The target is a phage head-tail connector protein from Listeria.

Target sequence: MSIANDVQTVKTILEIEGDDQNQVLAILCSNIQKAILITVGMNVSDVFPSDLDFITQEIACSRYNQLNSEGLKLESTDVTRMDYTADIYANYRQYLIKWKTANGLGTGKLRLI

Starting minibinder: GSRSATEERAMNFLEFLMEDMGSPVKLALELRKDEGEDEEEVEREIKEQAREQQEENAQAVLDFVREREEEEEEEEEEQ

Predicted complex (target, then binder):
Amino acid sequence: MSIANDVQTVKTILEIEGDDQNQVLAILCSNIQKAILITVGMNVSDVFPSDLDFITQEIACSRYNQLNSEGLKLESTDVTRMDYTADIYANYRQYLIKWKTANGLGTGKLRLI
Amino acid sequence: GSRSATEERAMNFLEFLMEDMGSPVKLALELRKDEGEDEEEVEREIKEQAREQQEENAQAVLDFVREREEEEEEEEEEQ
């Protein structure tokens, strides 16, 4: 359910026409959802919380652009690509901390900002 | 050879997906360690979940490759 919505949203944001990229986007969005689940301490088999759909969509836009950007093929320097992806996810750190607290997944030292 | 190009695209896509599984592991460890969880247990759980997702990715990419091979076969018959 949320994957199809994510794909359509990403296509709208990036102005992708037609259906040629739907399968690629679906795989990408699904993988990002699972990465987010792992990050917040849920299981990859859990139902993805719709509150976090916007994160999936925003990351998918960034990653899709990397996949198709000028000269940024998988042959690029290892360090540049790995750091870039880590930075993308790290942008959501504070939101994910607040989300975990609001949803009863966080214990211990979380602080409201 | 279109098959070689298809296999190269599949491998590149799998490597691309791996970055989304590998890079967030560090962030997940940081968040869960801050909550007082045991680092060894968290790392083991994360690695197991990432492995499970990589198996799903491999299957999804196999389906993608199979679809492309069907298109190539249709083109060969027409051309």
């Amino acid at each position: 359910m949320s994957i199809a919505n994510d794909v359509q949203t990403v296509k709208t944001i990036l102005e992708i026409e037609g259906d040629d990229q739907n399968q690629v986007l679906a795989i990408l969005c699904s993988n990002i959802q699972k990465a987010i689940l792992i990050t917040v301490g849920m299981n990859v088999s859990d139902v993805f919380p719709s509150d976090l759909d916007f994160i999936t969509q925003e990351i998918a836009c960034s990653r899709y652009n990397q996949l198709n950007s000028e000269g940024l093929k998988l042959e690029s320097t290892d360090v540049t690509r790995m750091d870039y992806t880590a930075d993308i996810y790290a942008n959501y750190r504070q939101y994910l901390i607040k989300w975990k607290t609001a949803n009863g997944l966080g214990t211990g030292k979380l602080r409201l900002i | 050879g279109s098959r070689s190009a298809t296999e190269e695209r599949a491998m590149n896509f799998l490597e691309f997906l791996m970055e989304d599984m590998g890079s967030p592991v560090k962030l997940a460890l940081e968040l869960r360690k801050d909550e007082g969880e045991d680092e060894e247990e968290v790392e083991r759980e994360i690695k197991e979940q990432a492995r499970e997702q990589q198996e799903e990715n491999a299957q999804a990419v196999l389906d993608f490759v199979r679809e492309r091979e069907e298109e190539e076969e249709e083109e060969e018959e027409e051309q």

All structures and effects on binding described here were computed, and none has been tested experimentally.

The first round made the change P24L in the binder's first helix, where proline lay against the target's A35 and Y89. It appeared inconsequential for predicted binding, so the starting design remained the reference. Leucine also reached the target's I36 and T39, hydrogen bonding to T39 through the backbone, but the extra reach brought no evident benefit.

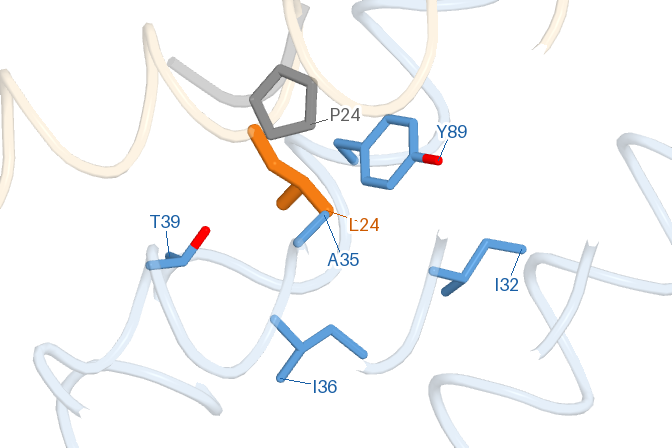
P24L beside the target's A35, I36, T39 and Y89, with the old side chain gray, the new one orange and target residues blue. Dashes in these pictures mark polar contacts in a single prediction; a bond that most other predictions lack is treated as absent in the text.

Round two tried M18Q, at a first-helix position with no lasting target contact. With it, the binder was predicted to hold the target more firmly, and it became the reference. Glutamine stayed clear of the target too, so the contacts do not explain the gain. A polar residue may simply suit a site outside the interface.

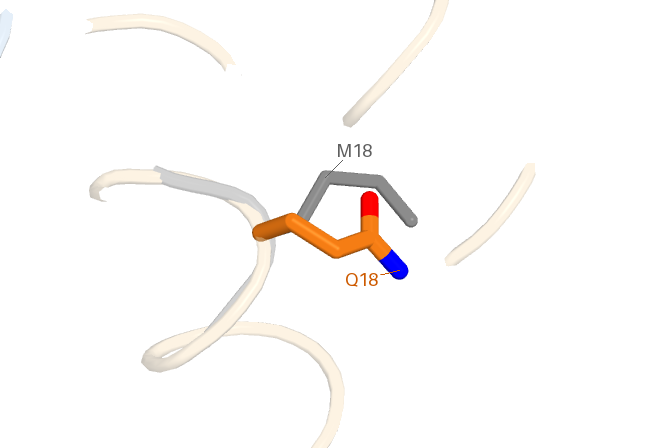
M18Q, with no target residue close enough to draw.

In round three, F13L replaced a ring that rested on the target's V24, I27 and L67. Predicted affinity was lower than the reference's, and the change was dropped. Leucine kept those partners and added the target's L28, but the binder's F16 and L17 lost backbone hydrogen bonds to the target's R63 and N31. The larger ring probably seats the helix better on this hydrophobic patch.

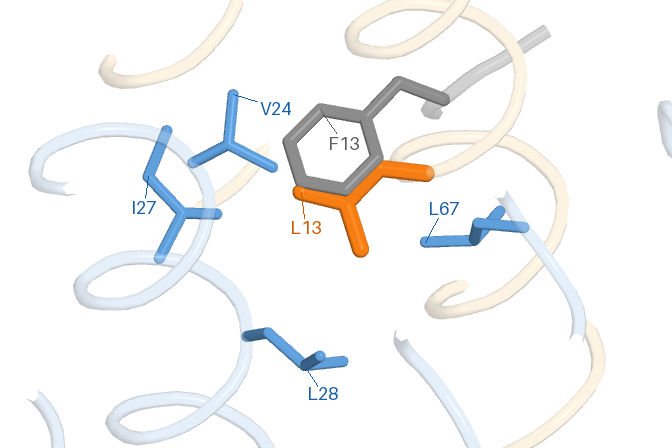
F13L among the target's V24, I27, L28 and L67.

Round four tested P24I, with the reference's proline touching the target's A35. The change appeared beneficial to predicted binding and was carried forward. Isoleucine contacted the target's A35, I38 and Y89. Its branch close to the backbone may fill this nonpolar space better than proline or leucine did.

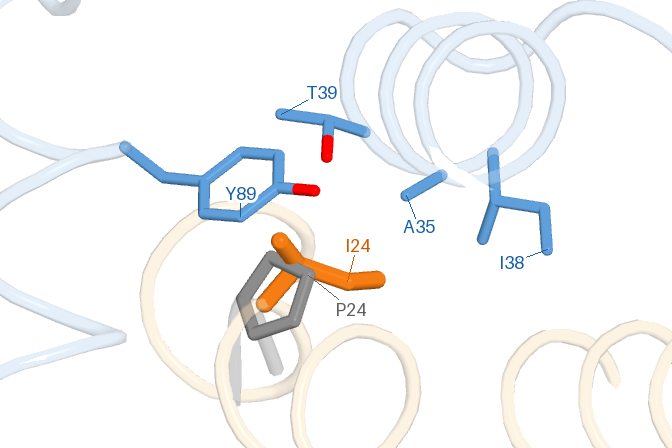
P24I near the target's A35, I38, T39 and Y89.

Round five combined R9N, E19D and A28L. The binder's R9 had touched the target's L72, and A28 the target's T39, while E19 formed salt bridges to the target's R63 and R81 and lay along M82 and T85. With these changes, the binder was predicted to hold the target far less firmly, and they were discarded. No reliable bound arrangement emerged. Shorter reach at 9 or 19, or crowding at 28, could each have contributed.

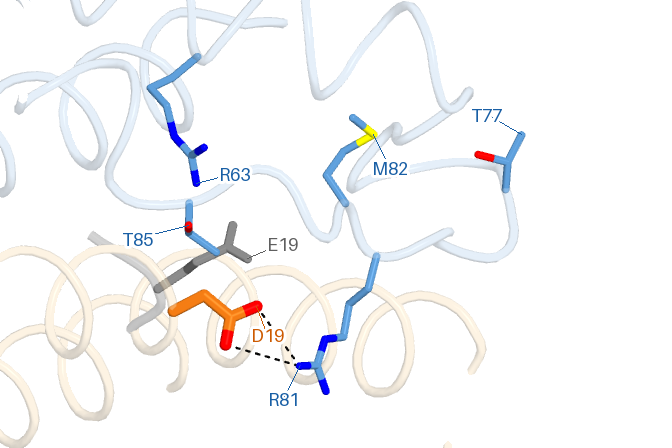
E19D near the target's R63, R81, M82 and T85.

Round six tried R32W, late in the first helix, where arginine leaned on the target's loop residue G41. Predicted affinity fell far below the reference's, and arginine stayed. The variant could not be placed on the target with confidence. A bulky, rigid ring may not fit where a flexible side chain can follow the loop.

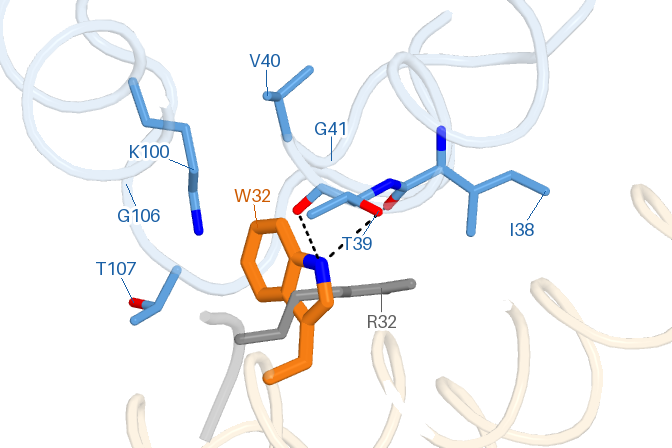
R32W near the target's I38, V40, G41 and K100.

Round seven brought together E19H, I24V and V61L. The binder's E19 paired with the target's R63 and R81, I24 met the target's A35, I38 and Y89, and V61, in the second helix, grazed the target's I27. The set appeared strongly detrimental to predicted binding and was not kept. Histidine gave up the salt bridges and touched the target's Y84 instead, whereas valine kept isoleucine's partners and leucine settled against I27. That makes position 19 a suspect, though the changes were not separated.

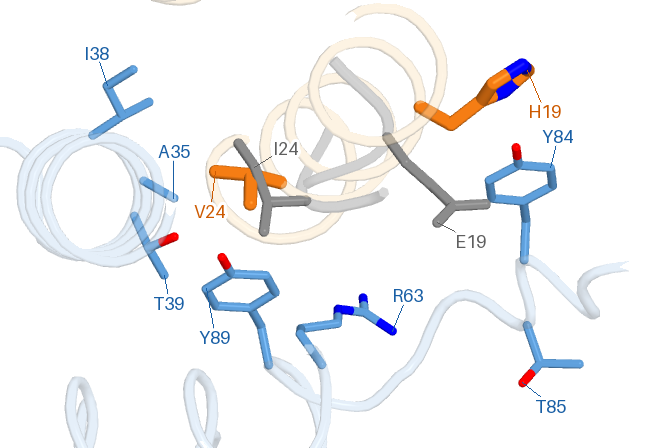
I24V and E19H with the target's A35, I38, R63, Y84 and Y89.

Round eight made E67L in the second helix, where glutamate only brushed the target's Q23. With it, the binder was expected to hold the target about as firmly, and the reference stood. Leucine found no steady partner, suggesting that this position lies beyond the useful interface.

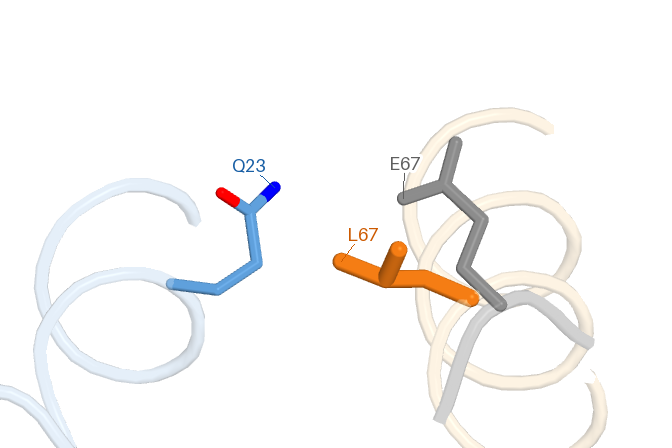
E67L beside the target's Q23.

Round nine tested E19L alone, replacing the glutamate that paired with the target's R63 and R81. Predicted affinity was much lower, and the change was rejected. Leucine touched only the target's M82, and the binder's L17 lost its hydrogen bond to the target's N31. A purely nonpolar side chain is probably a poor neighbor for these arginines.

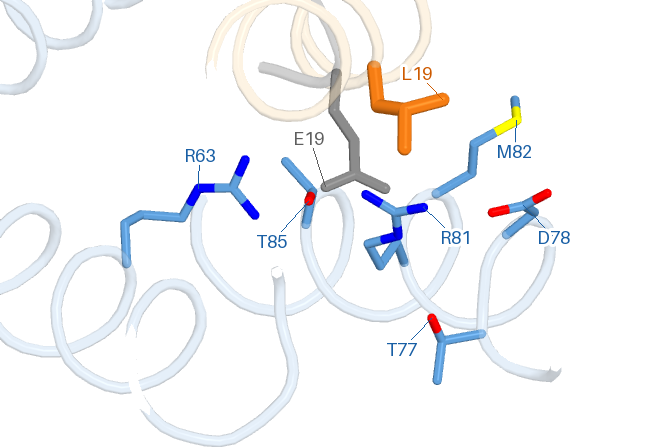
E19L near the target's R63, D78, R81 and M82.

In round ten, I24M replaced the isoleucine lying against the target's A35, I38 and Y89. It appeared detrimental to predicted binding, so isoleucine was retained. Methionine left I38 and extended toward the target's I36 and T39, much as leucine had. Filling the space near I38 seems to matter more than reaching farther in.

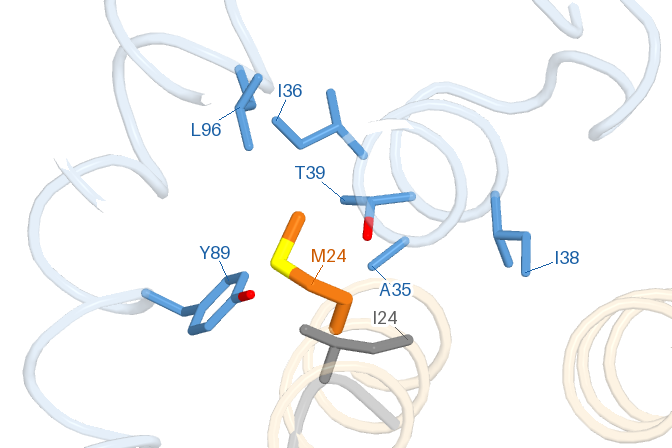
I24M among the target's A35, I36, I38, T39 and Y89.

Round eleven combined F13N, L17T and Q49T. The binder's F13 and L17 covered the target's V24, I27, L28, N31 and L67, while Q49, in the second helix, touched the target's I38 and hydrogen bonded to the backbone of M42. With these changes, the modeled binder held the target far less firmly, and none was kept. No trustworthy complex was obtained. Stripping large nonpolar side chains from a hydrophobic patch is a plausible cause, although Q49T may have contributed.

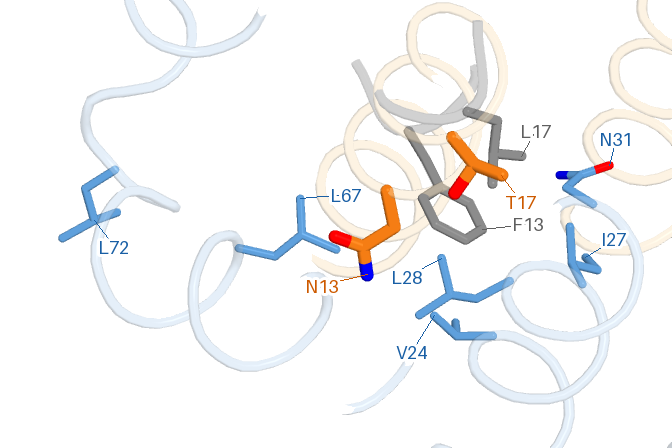
F13N and L17T facing the target's V24, I27, L28, N31 and L67.

Round twelve tried L27F, at a first-helix leucine nestled against the target's T39, Y89 and R93. Predicted affinity was lower, and leucine stayed. The ring added contact with the target's A90, but the binder's F16 and L17 lost their backbone hydrogen bonds to the target, and L17 slipped off the target's I27. The added bulk may have shifted the helix.

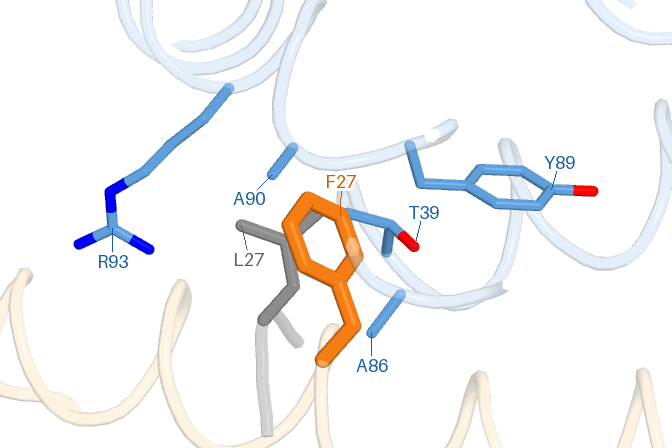
L27F among the target's T39, Y89, A90 and R93.

Round thirteen joined L27F, at that same leucine, with D34N and E67H. The binder's loop residue D34 had touched the target's G108 and K109, with a backbone hydrogen bond to G108, and E67 had skimmed the target's Q23. The combination appeared detrimental to predicted binding and was set aside. Neither asparagine nor histidine kept a steady contact, and the losses at the binder's F16 and L17 recurred, so L27F alone could account for the result.

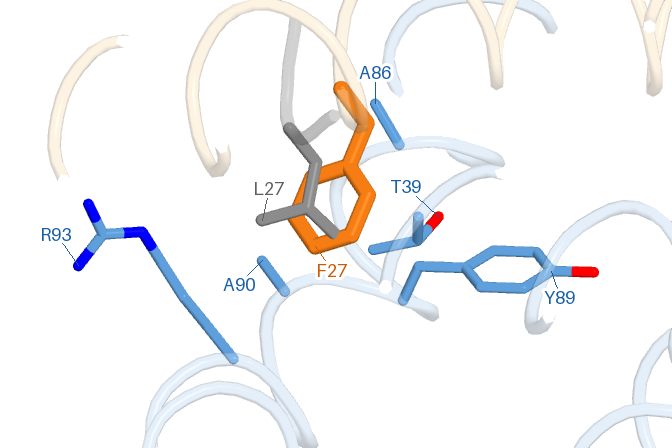
L27F near the target's T39, A86, Y89, A90 and R93.

Round fourteen combined E19Q, E37M and F64Y. The binder's E19 paired with the target's R63 and R81, E37 sat in a loop without a steady target partner, and F64, in the second helix, rested on the target's Q23 and V24. With these changes, the binder was predicted to hold the target more firmly, and this became the reference. Glutamine lay against R81 without salt bridges, methionine made no lasting contact, and tyrosine kept phenylalanine's partners. The binder's R32 also gained a hydrogen bond to the backbone of the target's I38 and contact with V40. No single change can be credited, but position 19 evidently could do without a charge in this combination.

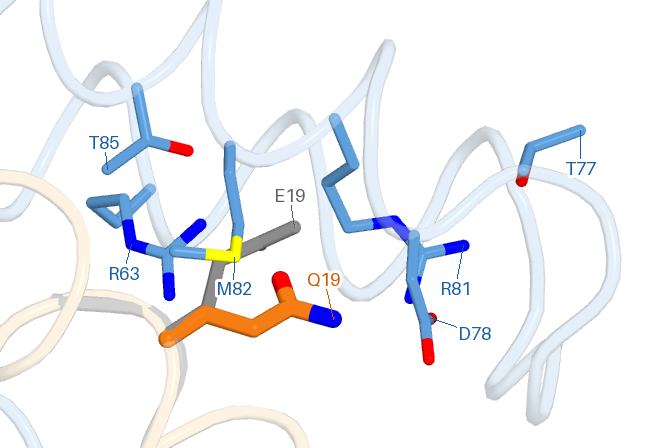
E19Q near the target's R63, R81, M82 and T85.

Round fifteen made E35D, shortening a loop glutamate that formed a salt bridge with the target's K100. Predicted affinity was similar, and the reference was unchanged. Aspartate only grazed the target's K100, L105 and G106, so this peripheral salt bridge probably contributed little.

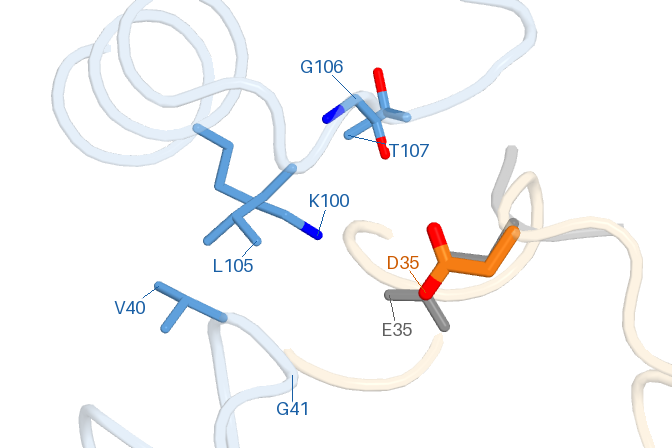
E35D near the target's K100, L105 and G106.

Round sixteen combined F13D, S23A and A60E. The binder's F13 covered the target's V24, I27 and L67, S23 touched the target's T85 and A86, and A60 faced the target's I27 from the second helix. The set appeared strongly detrimental to predicted binding and was dropped. Alanine kept serine's partners, but aspartate scarcely reached L67, and glutamate lay against I27. Losing the ring and bringing charges to a hydrophobic patch probably did the harm, though the effects were not isolated.

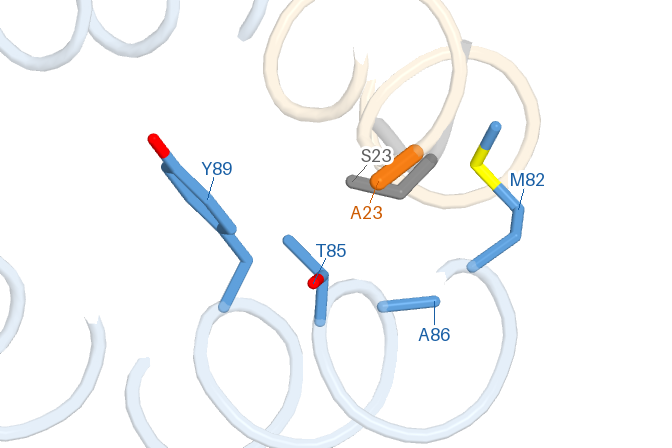
S23A beside the target's T85, A86 and Y89.

Round seventeen tested D20Y, at a first-helix aspartate with a salt bridge to the target's R63 and a hydrogen bond to Y89. With it, the binder was predicted to hold the target far less firmly, and aspartate was retained. Tyrosine lay against the target's R63, T85 and Y89 and hydrogen bonded to the backbone of T85, but aspartate's polar links were gone, and the binder's M21 lost the target's K34 and A35. The site seems to suit a small acidic group.

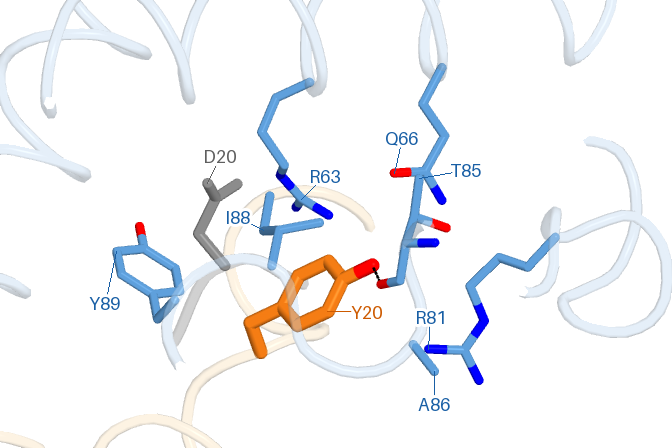
D20Y among the target's R63, T85 and Y89.

The best design was the reference from round fourteen, carrying M18Q, E19Q, P24I, E37M and F64Y. Its interface was modeled with confidence, and it was predicted to bind far better than the start.

Final sequence: GSRSATEERAMNFLEFLQQDMGSIVKLALELRKDEGMDEEEVEREIKEQAREQQEENAQAVLDYVREREEEEEEEEEEQ

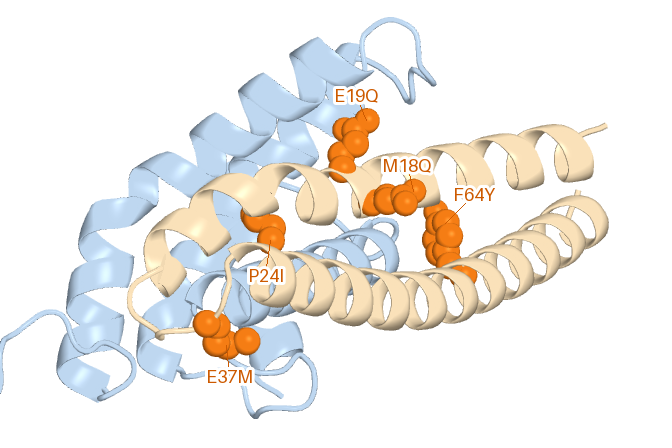
The final complex, with the target pale blue, the binder pale orange and side chains that differ from the start shown as orange spheres.

The predictions favored a binder whose first helix carried most of the interface. Its F13, F16 and L17 covered the target's hydrophobic V24, I27, L28 and L67, with phenylalanine preferred over leucine at 13. Binder position 24 did best with isoleucine against the target's I38 and Y89, and position 27 with leucine against T39, Y89 and R93. The binder's polar needs were aspartate at 20 for the target's R63 and Y89, apparently glutamate or glutamine at 19 beside the target's R81, and arginine at 32 by the target's G41 loop. Glutamine was favored over methionine at binder position 18, while 35 and 67 tolerated change. The predictions argued against aromatic bulk at binder positions 20, 27 and 32, leucine at 19, methionine at 24 and, less certainly, small polar or charged residues facing the hydrophobic patch.